# Mutational analysis of a minibinder against a bacterial acyl-CoA thioesterase

The target was a bacterial acyl-CoA thioesterase with the sequence: MEPGRVVPFPTGATGDGHDPFGHFEGKWFVHSFVATYADTNSVGNVYFGMYAMWVGKTRELFFNRCLPKFNLKTTPYYILTRSFEHKFMRETREFERVSVKIKVGEYNRKFVTLEHQIYDSEGNQLGKGRQQLIFVSSGDYKLLDIPDEVYEAFVAYA

The starting design was a 92-residue minibinder with the sequence: SVQYVVIIDENGTYLIIIFVPDGNILTPYVYMLDADGNELLEMKYILSFPSDDDDDDDDDDDDYYSYDFNEMTESEYEFVVDFILHYLLGLN

Co-folded model of the target and the binder:
């Protein structure tokens, strides 16, 4: 039986709370929230795929931070997830505070890899994985170089 | 049961999702084809739980859980389809 939950604090700093739009801890972009019935099936279990959807939300927040004027509706390209891997390690209980962390991994002019880790409030790892993103033309899905603005953001936050 | 899903977008592009369950691992393959059936892209998703024999990188031996993807319900398949569609554009 584990003791009660401990609210994480940043080390050495002002002890500020978490930004609801996410924040950086070193190279990791972190989004924290409480798992509730909205994340579970009708009997209170977290659907196994909700962990991956949490990664998707955190990825969106990460891009919003790094590319605040980016708008998929107006670009001549799509960002596609060429591959995605996730290993589920530990169940999340209802009302658990979870932290999803995303870091830029390997990249070049054609793709970027994002790494992710998910933790509970006690620091236990709930899951981990990675994804590879590519950029394709919106009309015919041909592979493109990463647009310069986006590439520069990945370099800045790698 | 459903082993694949076919979706056609407004441009005539086919999206085919083929589910390959193998015990504690689910590997959906996603194929994008043009209107003539030529492959444009292949994408691969891997969802896994620990197995009894898996000792890779995992320090939490008391809190392991497992899942058998060979026995997915229809709602679970629908959830995985929705998950994959969310990820296709990277920001949705």
């Amino acid at each position: 039986m584990e003791p009660g939950r401990v609210v994480p604090f940043p080390t050495g700093a002002t002890g500020d709370g978490h930004d609801p739009f996410g924040h950086f801890e070193g190279k990791w972009f972190v989004h924290s929230f409480v798992a509730t019935y909205a994340d579970t099936n009708s009997v209170g279990n977290v659907y196994f795929g909700m962990y991956a959807m949490w990664v998707g939300k955190t990825r969106e927040l990460f891009f919003n931070r790094c590319l605040p004027k980016f708008n998929l509706k107006t670009t001549p390209y799509y960002i596609l997830t060429r591959s995605f891997e996730h290993k589920f390690m530990r169940e999340t209980r209802e009302f658990e505070r979870v932290s999803v962390k995303i870091k830029v991994g390997e990249y070049n002019r054609k793709f970027v890899t994002l790494e992710h880790q998910i933790y509970d409030s006690e620091g236990n790892q709930l899951g981990k994985g990675r994804q590879q993103l590519i950029f394709v033309s919106s009309g015919d899905y041909k592979l493109l170089d990463i647009p310069d603005e986006v590439y520069e953001a990945f370099v800045a936050y790698a | 049961s459903v082993q694949y899903v076919v979706i056609i977008d407004e441009n005539g592009t086919y999206l085919i999702i083929i589910f390959v369950p193998d015990g504690n691992i689910l590997t959906p393959y996603v194929y994008m084809l043009d209107a003539d059936g030529n492959e444009l892209l292949e994408m691969k998703y891997i969802l896994s739980f620990p197995s009894d024999d898996d000792d890779d990188d995992d320090d939490d031996d008391d809190d392991y859980y497992s899942y058998d993807f060979n026995e997915m319900t229809e709602s679970e398949y629908e959830f995985v389809v929705d998950f994959i569609l969310h990820y296709l554009l990277g920001l949705n």

The site comprised a target strand, from about L80 to F88, and the neighbouring helical surface around F48, A52 and M53. The binder's fourth strand paired with target R82, F84, H86 and F88 through backbone hydrogen bonds, while its helix covered the helical surface. Binder loops reached target R90 at one end and target Y141 at the other.

All structures and effects on binding were computed predictions, not measurements. Each design added binder mutations to the baseline, the best design up to that point.

## 1. L41->V + Y87->H

Strand residue L41 lay against target I134. In the helix, Y87 hydrogen bonded to the backbone of target A52 and G56 and contacted target R59, T81 and F84. Predicted affinity decreased sharply, and the starting design remained the baseline. The binder shifted, neither new residue held a contact, and binder D9 and T13 left target Y141. The smaller side chains may have anchored the pose less well.

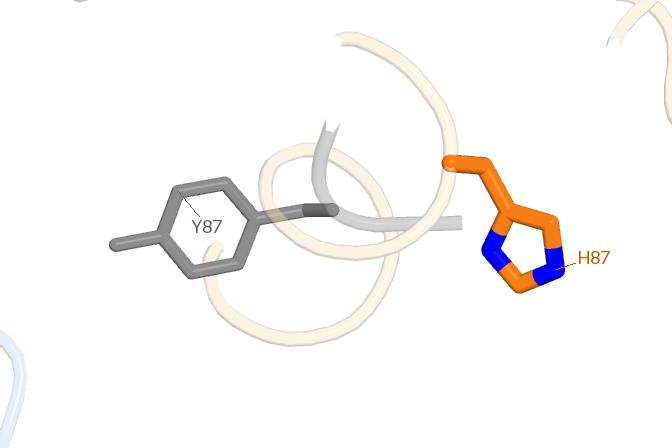
Y87->H with the old binder overlaid on the new pose, the old side chain gray and the new orange; target residues, blue in close-ups, are too distant to appear here. Only one of the repeated predictions is pictured each time, with dashes for its possible hydrogen bonds; the text goes by what most predictions agree on, which may be fewer bonds.

## 2. P50->F + N92->H

Both loop positions were peripheral, P50 grazing target F88 and M89, and N92 grazing target L72. The pair caused a large decrease in predicted affinity and was discarded. The binder could not be placed reliably. Such faint contacts did not explain this, although the rigid proline may have shaped the loop leaving the paired strand.

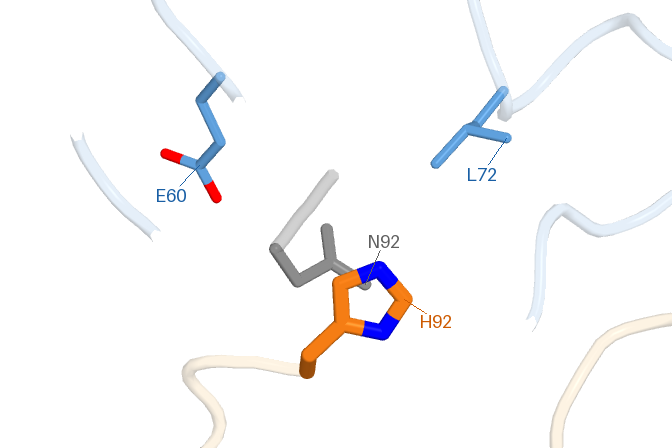
N92->H overlaid on the baseline pose, with target E60 and L72.

## 3. L47->N + G90->W

On the paired strand, L47 rested against target F84 and F88, while loop residue G90 had no persistent partner. Predicted affinity fell far below the baseline, which was retained. No dependable binding mode emerged. A polar asparagine probably suited the aromatic surface poorly, though replacing a flexible glycine with tryptophan could also have contributed.

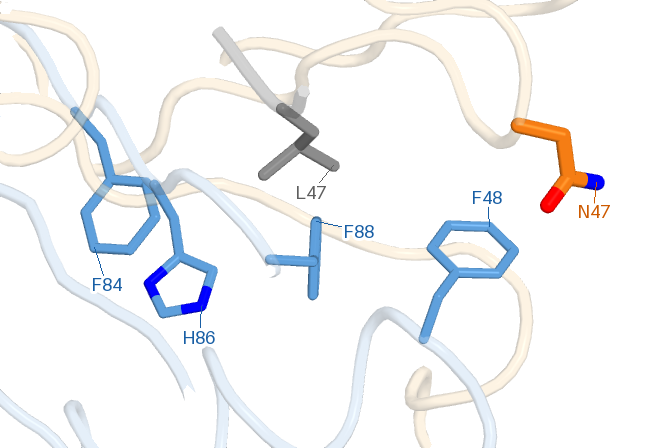
L47->N overlaid on the baseline pose, with target F48, F84, H86 and F88.

## 4. F83->L + L88->F

In the helix, F83 covered target A52, M53 and F84, and L88 lightly touched target I79 and L80. This design was dropped after a steep decrease in predicted affinity. Its position on the target was uncertain. Leucine may have underfilled the space at 83, or phenylalanine crowded the end of the helix.

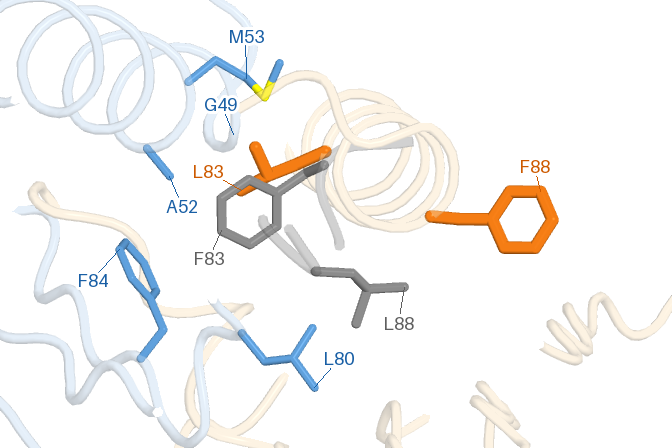
F83->L + L88->F overlaid on the baseline pose, with target G49, A52, M53, L80 and F84.

## 5. M32->F + L89->F

M32, in the third strand, contacted target Y141, whereas helix residue L89 made no consistent contact. Predicted affinity decreased greatly, so neither mutation was kept. The complex was poorly defined, possibly because rigid rings did not fit where more adaptable aliphatic side chains had been.

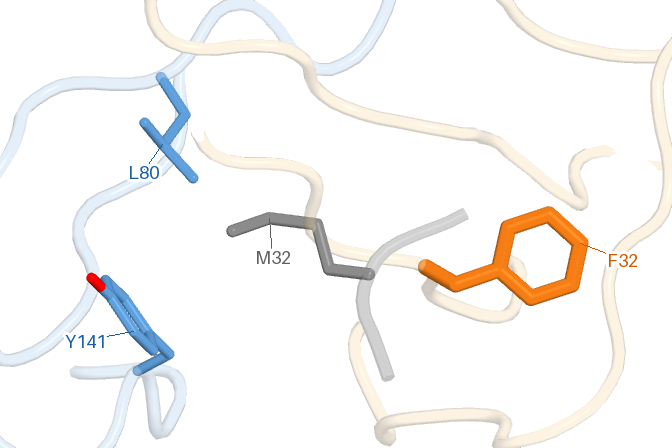
M32->F, with target L80 and Y141.

## 6. F83->W + Y87->D

These helix residues, a turn apart, shared target A52 and F84. F83 also met target M53, and Y87 reached target G56, R59 and T81. Predicted affinity increased, and this design became the baseline.

W83 lay against target A52 and F84, and the backbone of D87 hydrogen bonded to target R59. Binder L88 gained backbone hydrogen bonding with target T81, and binder Y45 reached target S83, although binder H86 and L91 lost target M53 and F63, respectively. Plausibly, the larger indole maintained hydrophobic cover while removing the tyrosine let the helix end approach the target strand. Neither mutation was tested alone.

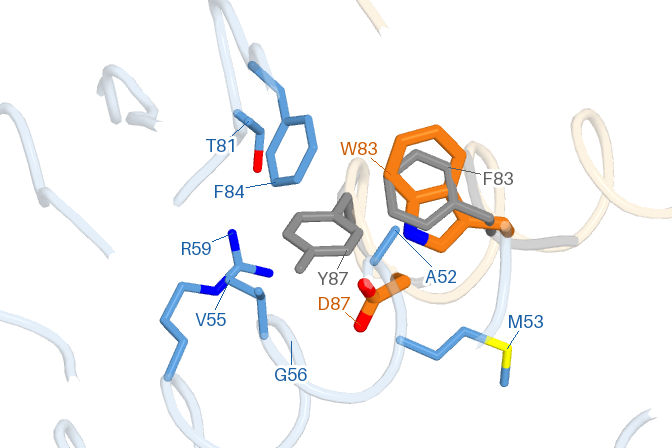
F83->W + Y87->D, with target A52, M53, G56, R59, T81 and F84.

## 7. K44->E + D63->N

K44 paired through its backbone with target R82 and F84. Loop residue D63 had no stable contact in the new baseline. A large decrease in predicted affinity followed, and design 6 was retained. The variant had no reliable placement. Backbone bonds do not require lysine, so the contacts offered no direct explanation; glutamate may have destabilised the strand in an already acidic binder.

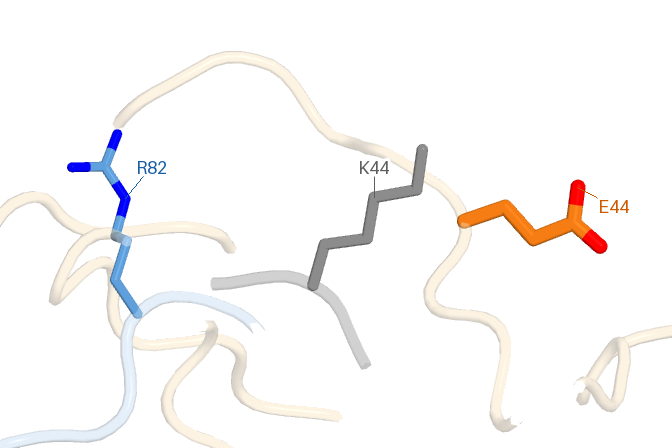
K44->E overlaid on the baseline pose, with target R82.

## 8. M43->D + K44->Y

M43 leaned on target R82, beside the backbone pairing of K44 with target R82 and F84. Predicted affinity dropped steeply, and the mutations were set aside. No trustworthy pose was obtained. Although aspartate could in principle pair with arginine, it is a poor strand former and may have disrupted this segment.

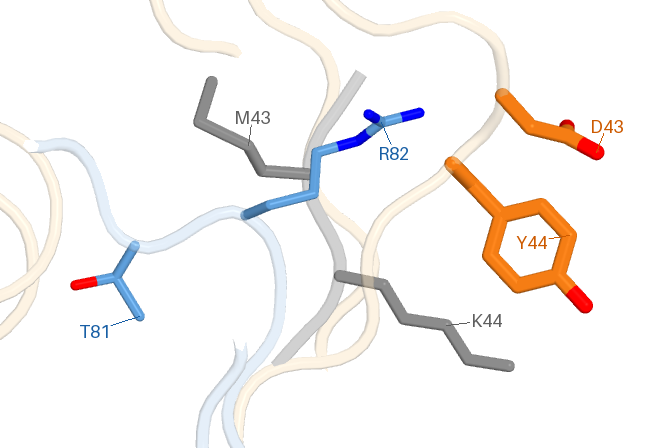
M43->D + K44->Y overlaid on the baseline pose, with target T81 and R82.

## 9. Y65->L + L88->M

Loop residue Y65 lay along target F88 to E91, while L88 hydrogen bonded to target T81 and contacted target F84. The design had a much lower predicted affinity and was not kept. The binder moved, leaving both new residues without lasting contacts. Branched leucine may have fitted the target loop poorly, or methionine may have loosened the helix end.

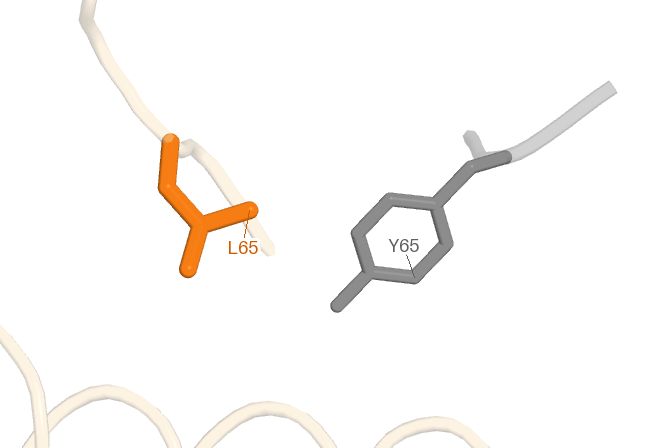
Y65->L with the old binder overlaid on the new pose and no target residue near enough to draw.

## 10. M43->H + Y65->F

M43 contacted target R82, and Y65 spanned target F88, M89, R90 and E91. Predicted affinity decreased sharply, leaving the baseline in place. The binding mode was unresolved. Phenylalanine removed only a hydroxyl, which made histidine in the paired strand a plausible cause, but the effects could not be separated.

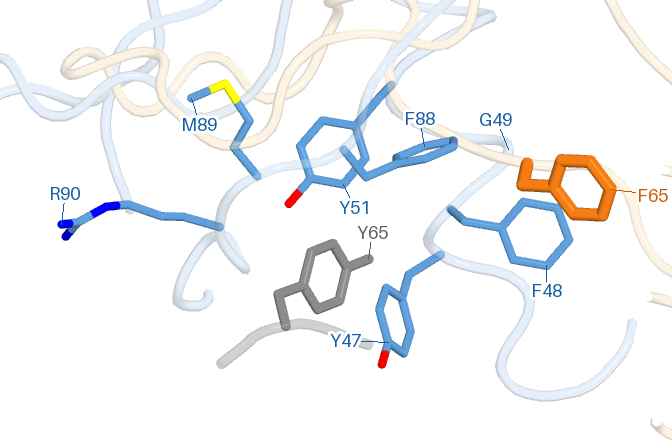
Y65->F overlaid on the baseline pose, with target Y47, F48, Y51, F88, M89 and R90.

## 11. V80->N + L88->Y

Helix residue V80 touched target F48, and L88 sat against target T81 and F84. The loss of predicted affinity was large, and the pair was discarded. The binder found no well-defined position. Asparagine is polar and favors helices only weakly, while tyrosine may have been too bulky beside the target strand.

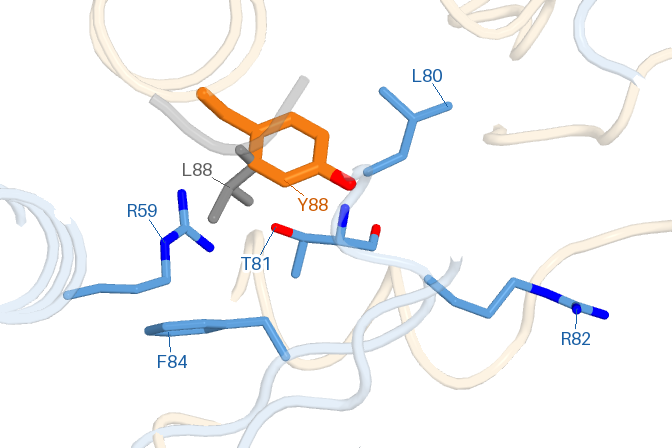
L88->Y overlaid on the baseline pose, with target R59, L80, T81, R82 and F84.

## 12. F49->Y + E76->D

Loop residue F49 bridged target F48 and F88, and helix residue E76 met target V46. Predicted affinity decreased greatly, so design 6 remained the baseline. D76 still touched target V46, but Y49 held no contact, and binder Y65 lost target F88, M89 and R90. This pattern suggested that the added hydroxyl was poorly tolerated in the aromatic cluster.

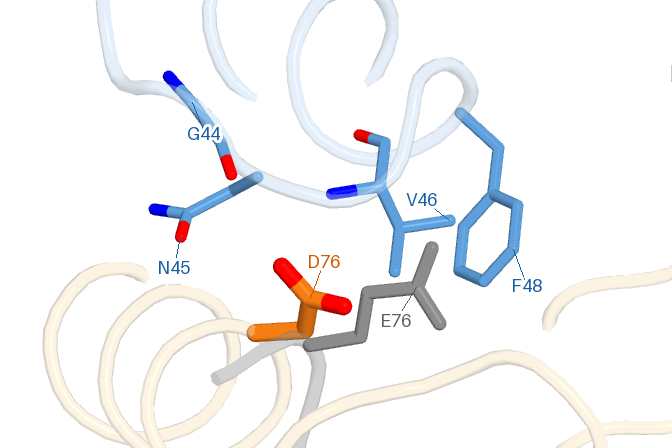
E76->D, with target G44, N45, V46 and F48.

## 13. P28->S + Y65->M

P28, in the third strand, had no regular target contact, whereas Y65 ran along target F88 to E91. The mutations increased predicted affinity, and both entered the baseline.

M65 kept the tyrosine's partners, added target Y47 and Y51, and formed a backbone hydrogen bond with target M89. Binder Y64 gained target M89 and R90, while binder L41 and V80 lost target I134 and F48, respectively. Flexible, unbranched methionine probably fitted better between the target's helix and strand. S28 stayed off the interface, but an effect through the binder's fold could not be excluded.

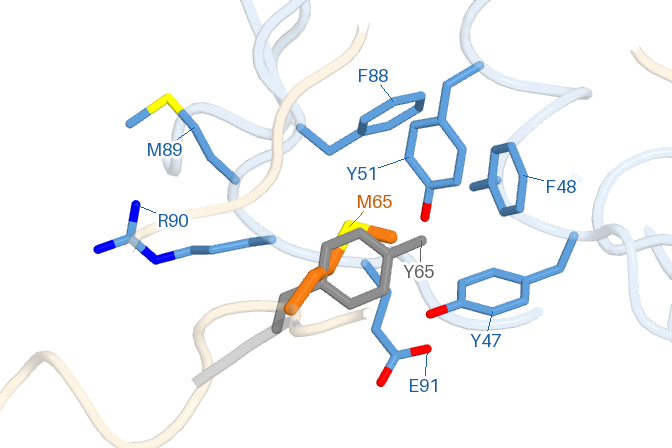
Y65->M, with target Y47, F48, Y51 and F88 to E91.

## 14. Y64->D + E76->Q

Loop residue Y64 contacted target M89 and hydrogen bonded to target R90, while E76 rested on target V46. Predicted affinity was essentially unchanged, and design 13 was retained. D64 only brushed target M89, Q76 skimmed target G44 and N45, and binder L41 regained target I134. The original contacts therefore seemed to contribute little.

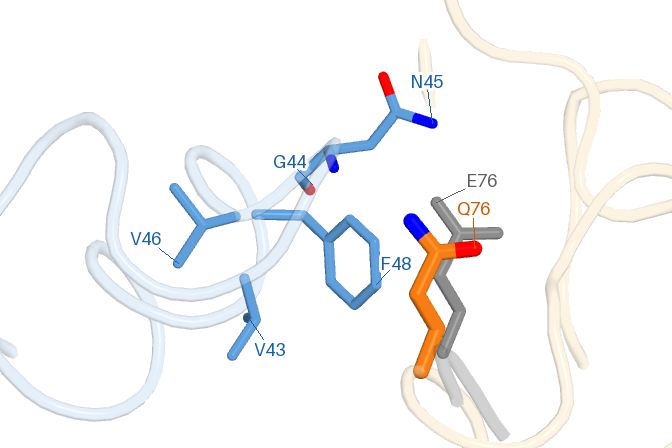
E76->Q, with target V43 to V46 and F48.

## 15. D63->E + F79->S

D63 grazed target M89 and R90, and helix residue F79 covered target V46, G49 and M53. There was no appreciable change in predicted affinity, and the baseline stood. E63 remained marginal, S79 hydrogen bonded to the backbone of target V43, and binder P50 settled against target F88. These gains may have offset the loss of the ring.

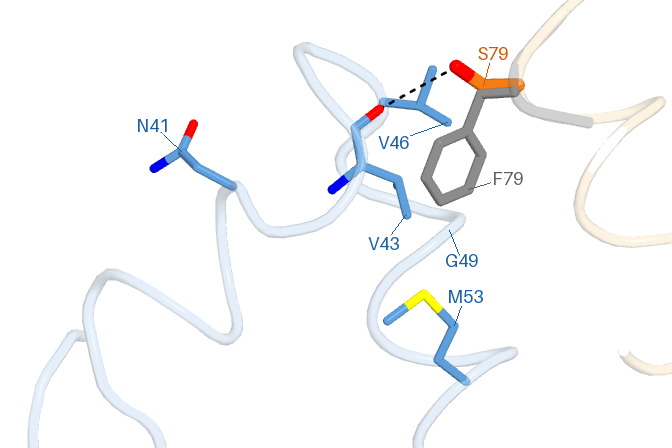
F79->S, with target N41, V43, V46, G49 and M53.

## 16. E76->K + F79->W

Both helix residues touched target V46, with F79 extending to target G49 and M53. Predicted affinity decreased, and neither mutation was adopted. In a shifted pose, K76 scarcely reached target N45, and W79 kept only target G49. Contacts formed elsewhere, including binder S48 with target K87, but binder Y45 lost its hydrogen bond to target T81 and binder L47 left target F84. The bulkier ring or the reversed charge may have displaced the helix and disturbed the strand.

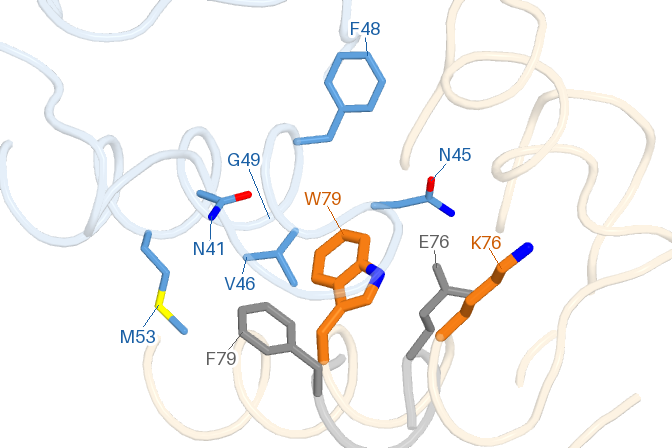
E76->K + F79->W, with target N45, V46, F48, G49 and M53.

## 17. M43->W + I46->Q

M43 lay against target R82. I46 contacted target E85 and paired through its backbone with target F84 and H86. Predicted affinity fell sharply, and the design was set aside. W43 kept target R82 and hydrogen bonded to the backbone of target T81, while Q46 preserved its pairing but lost target E85. Binder K44 lost its bond to target F84, and binder D87 its salt bridge to target R59. The pairing may have depended on side chains that supported the strand, as β-branched isoleucine does.

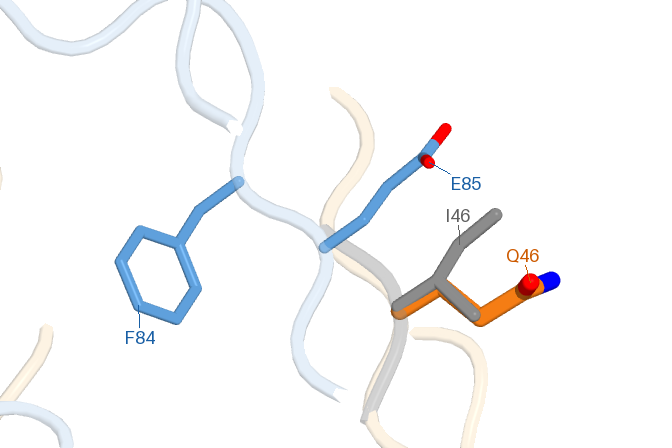
I46->Q, with target F84 and E85.

## 18. S66->V + D87->I

Loop residue S66 lightly touched target Y47, and D87 engaged target R59 through a backbone hydrogen bond and a salt bridge. Predicted affinity stayed about level, so the baseline was kept. V66 had no lasting contact. I87 hydrogen bonded through its backbone to target R59 and T81 and lay against target T81 and F84, while binder L88 lost its backbone pairing with target T81. Hydrophobic contact apparently compensated for the lost polar interactions.

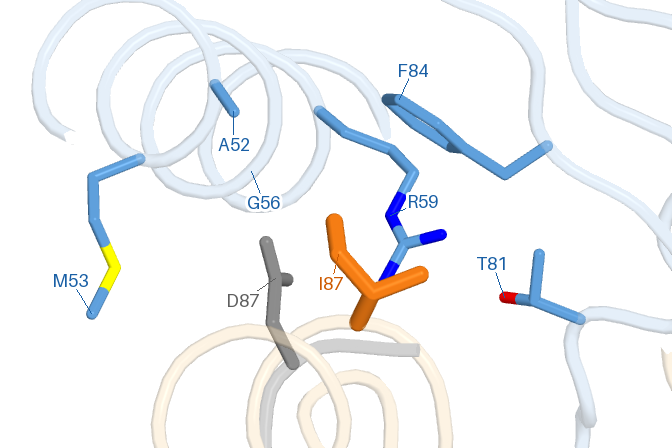
D87->I, with target A52, M53, G56, R59, T81 and F84.

## The resulting binder and the target's preferences

Design 13 was the best overall, carrying P28->S + Y65->M + F83->W + Y87->D. Its interface was confidently modelled, and its predicted affinity was far above that of the starting design.

Its sequence was: SVQYVVIIDENGTYLIIIFVPDGNILTSYVYMLDADGNELLEMKYILSFPSDDDDDDDDDDDDYMSYDFNEMTESEYEFVVDWILHDLLGLN

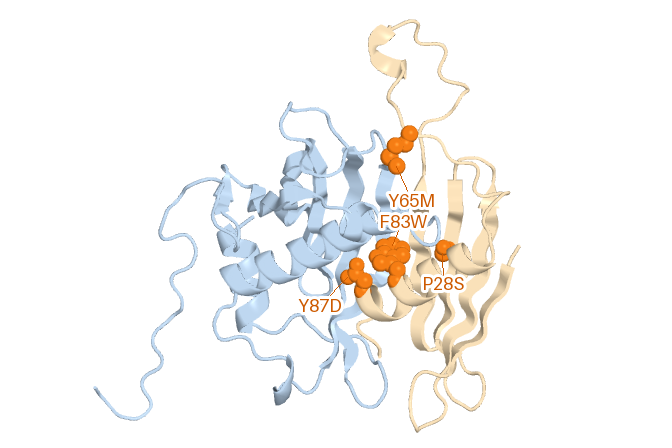
The final complex, with the target pale blue, the binder pale orange and the side chains that differ from the start as orange spheres.

Because mutations came in pairs, preferences at single positions remained inferences. The predictions favored a binder strand, residues 42 to 48, hydrogen bonded along target R82 to F88. Its side chains appeared to matter too: flexible M43 against target R82, lysine at 44, aromatic Y45 over target T81 and F84, and β-branched I46 beside target E85. Nonpolar L47 and F49 covered the aromatic patch of target F48, F84 and F88, flanked by binder Y67 and F69, while binder M32 met target Y141.

In the helix, the predictions favored a large aromatic residue at 83 against target A52 and F84, together with aspartate or isoleucine at 87 and leucine at 88 beside target T81. In the loop, they favored flexible methionine at 65, reaching target Y47, Y51 and F88. Binder positions 63, 64, 66, 76 and 79 tolerated some substitutions with little predicted effect.

The predictions argued against polar groups at binder positions 47, 49 and 80, against replacing binder M43, K44, I46 or L88, and against combining lysine at 76 with tryptophan at 79. Overall, they favored preserving the strand pairing and its hydrophobic cover while refining the fit on either side.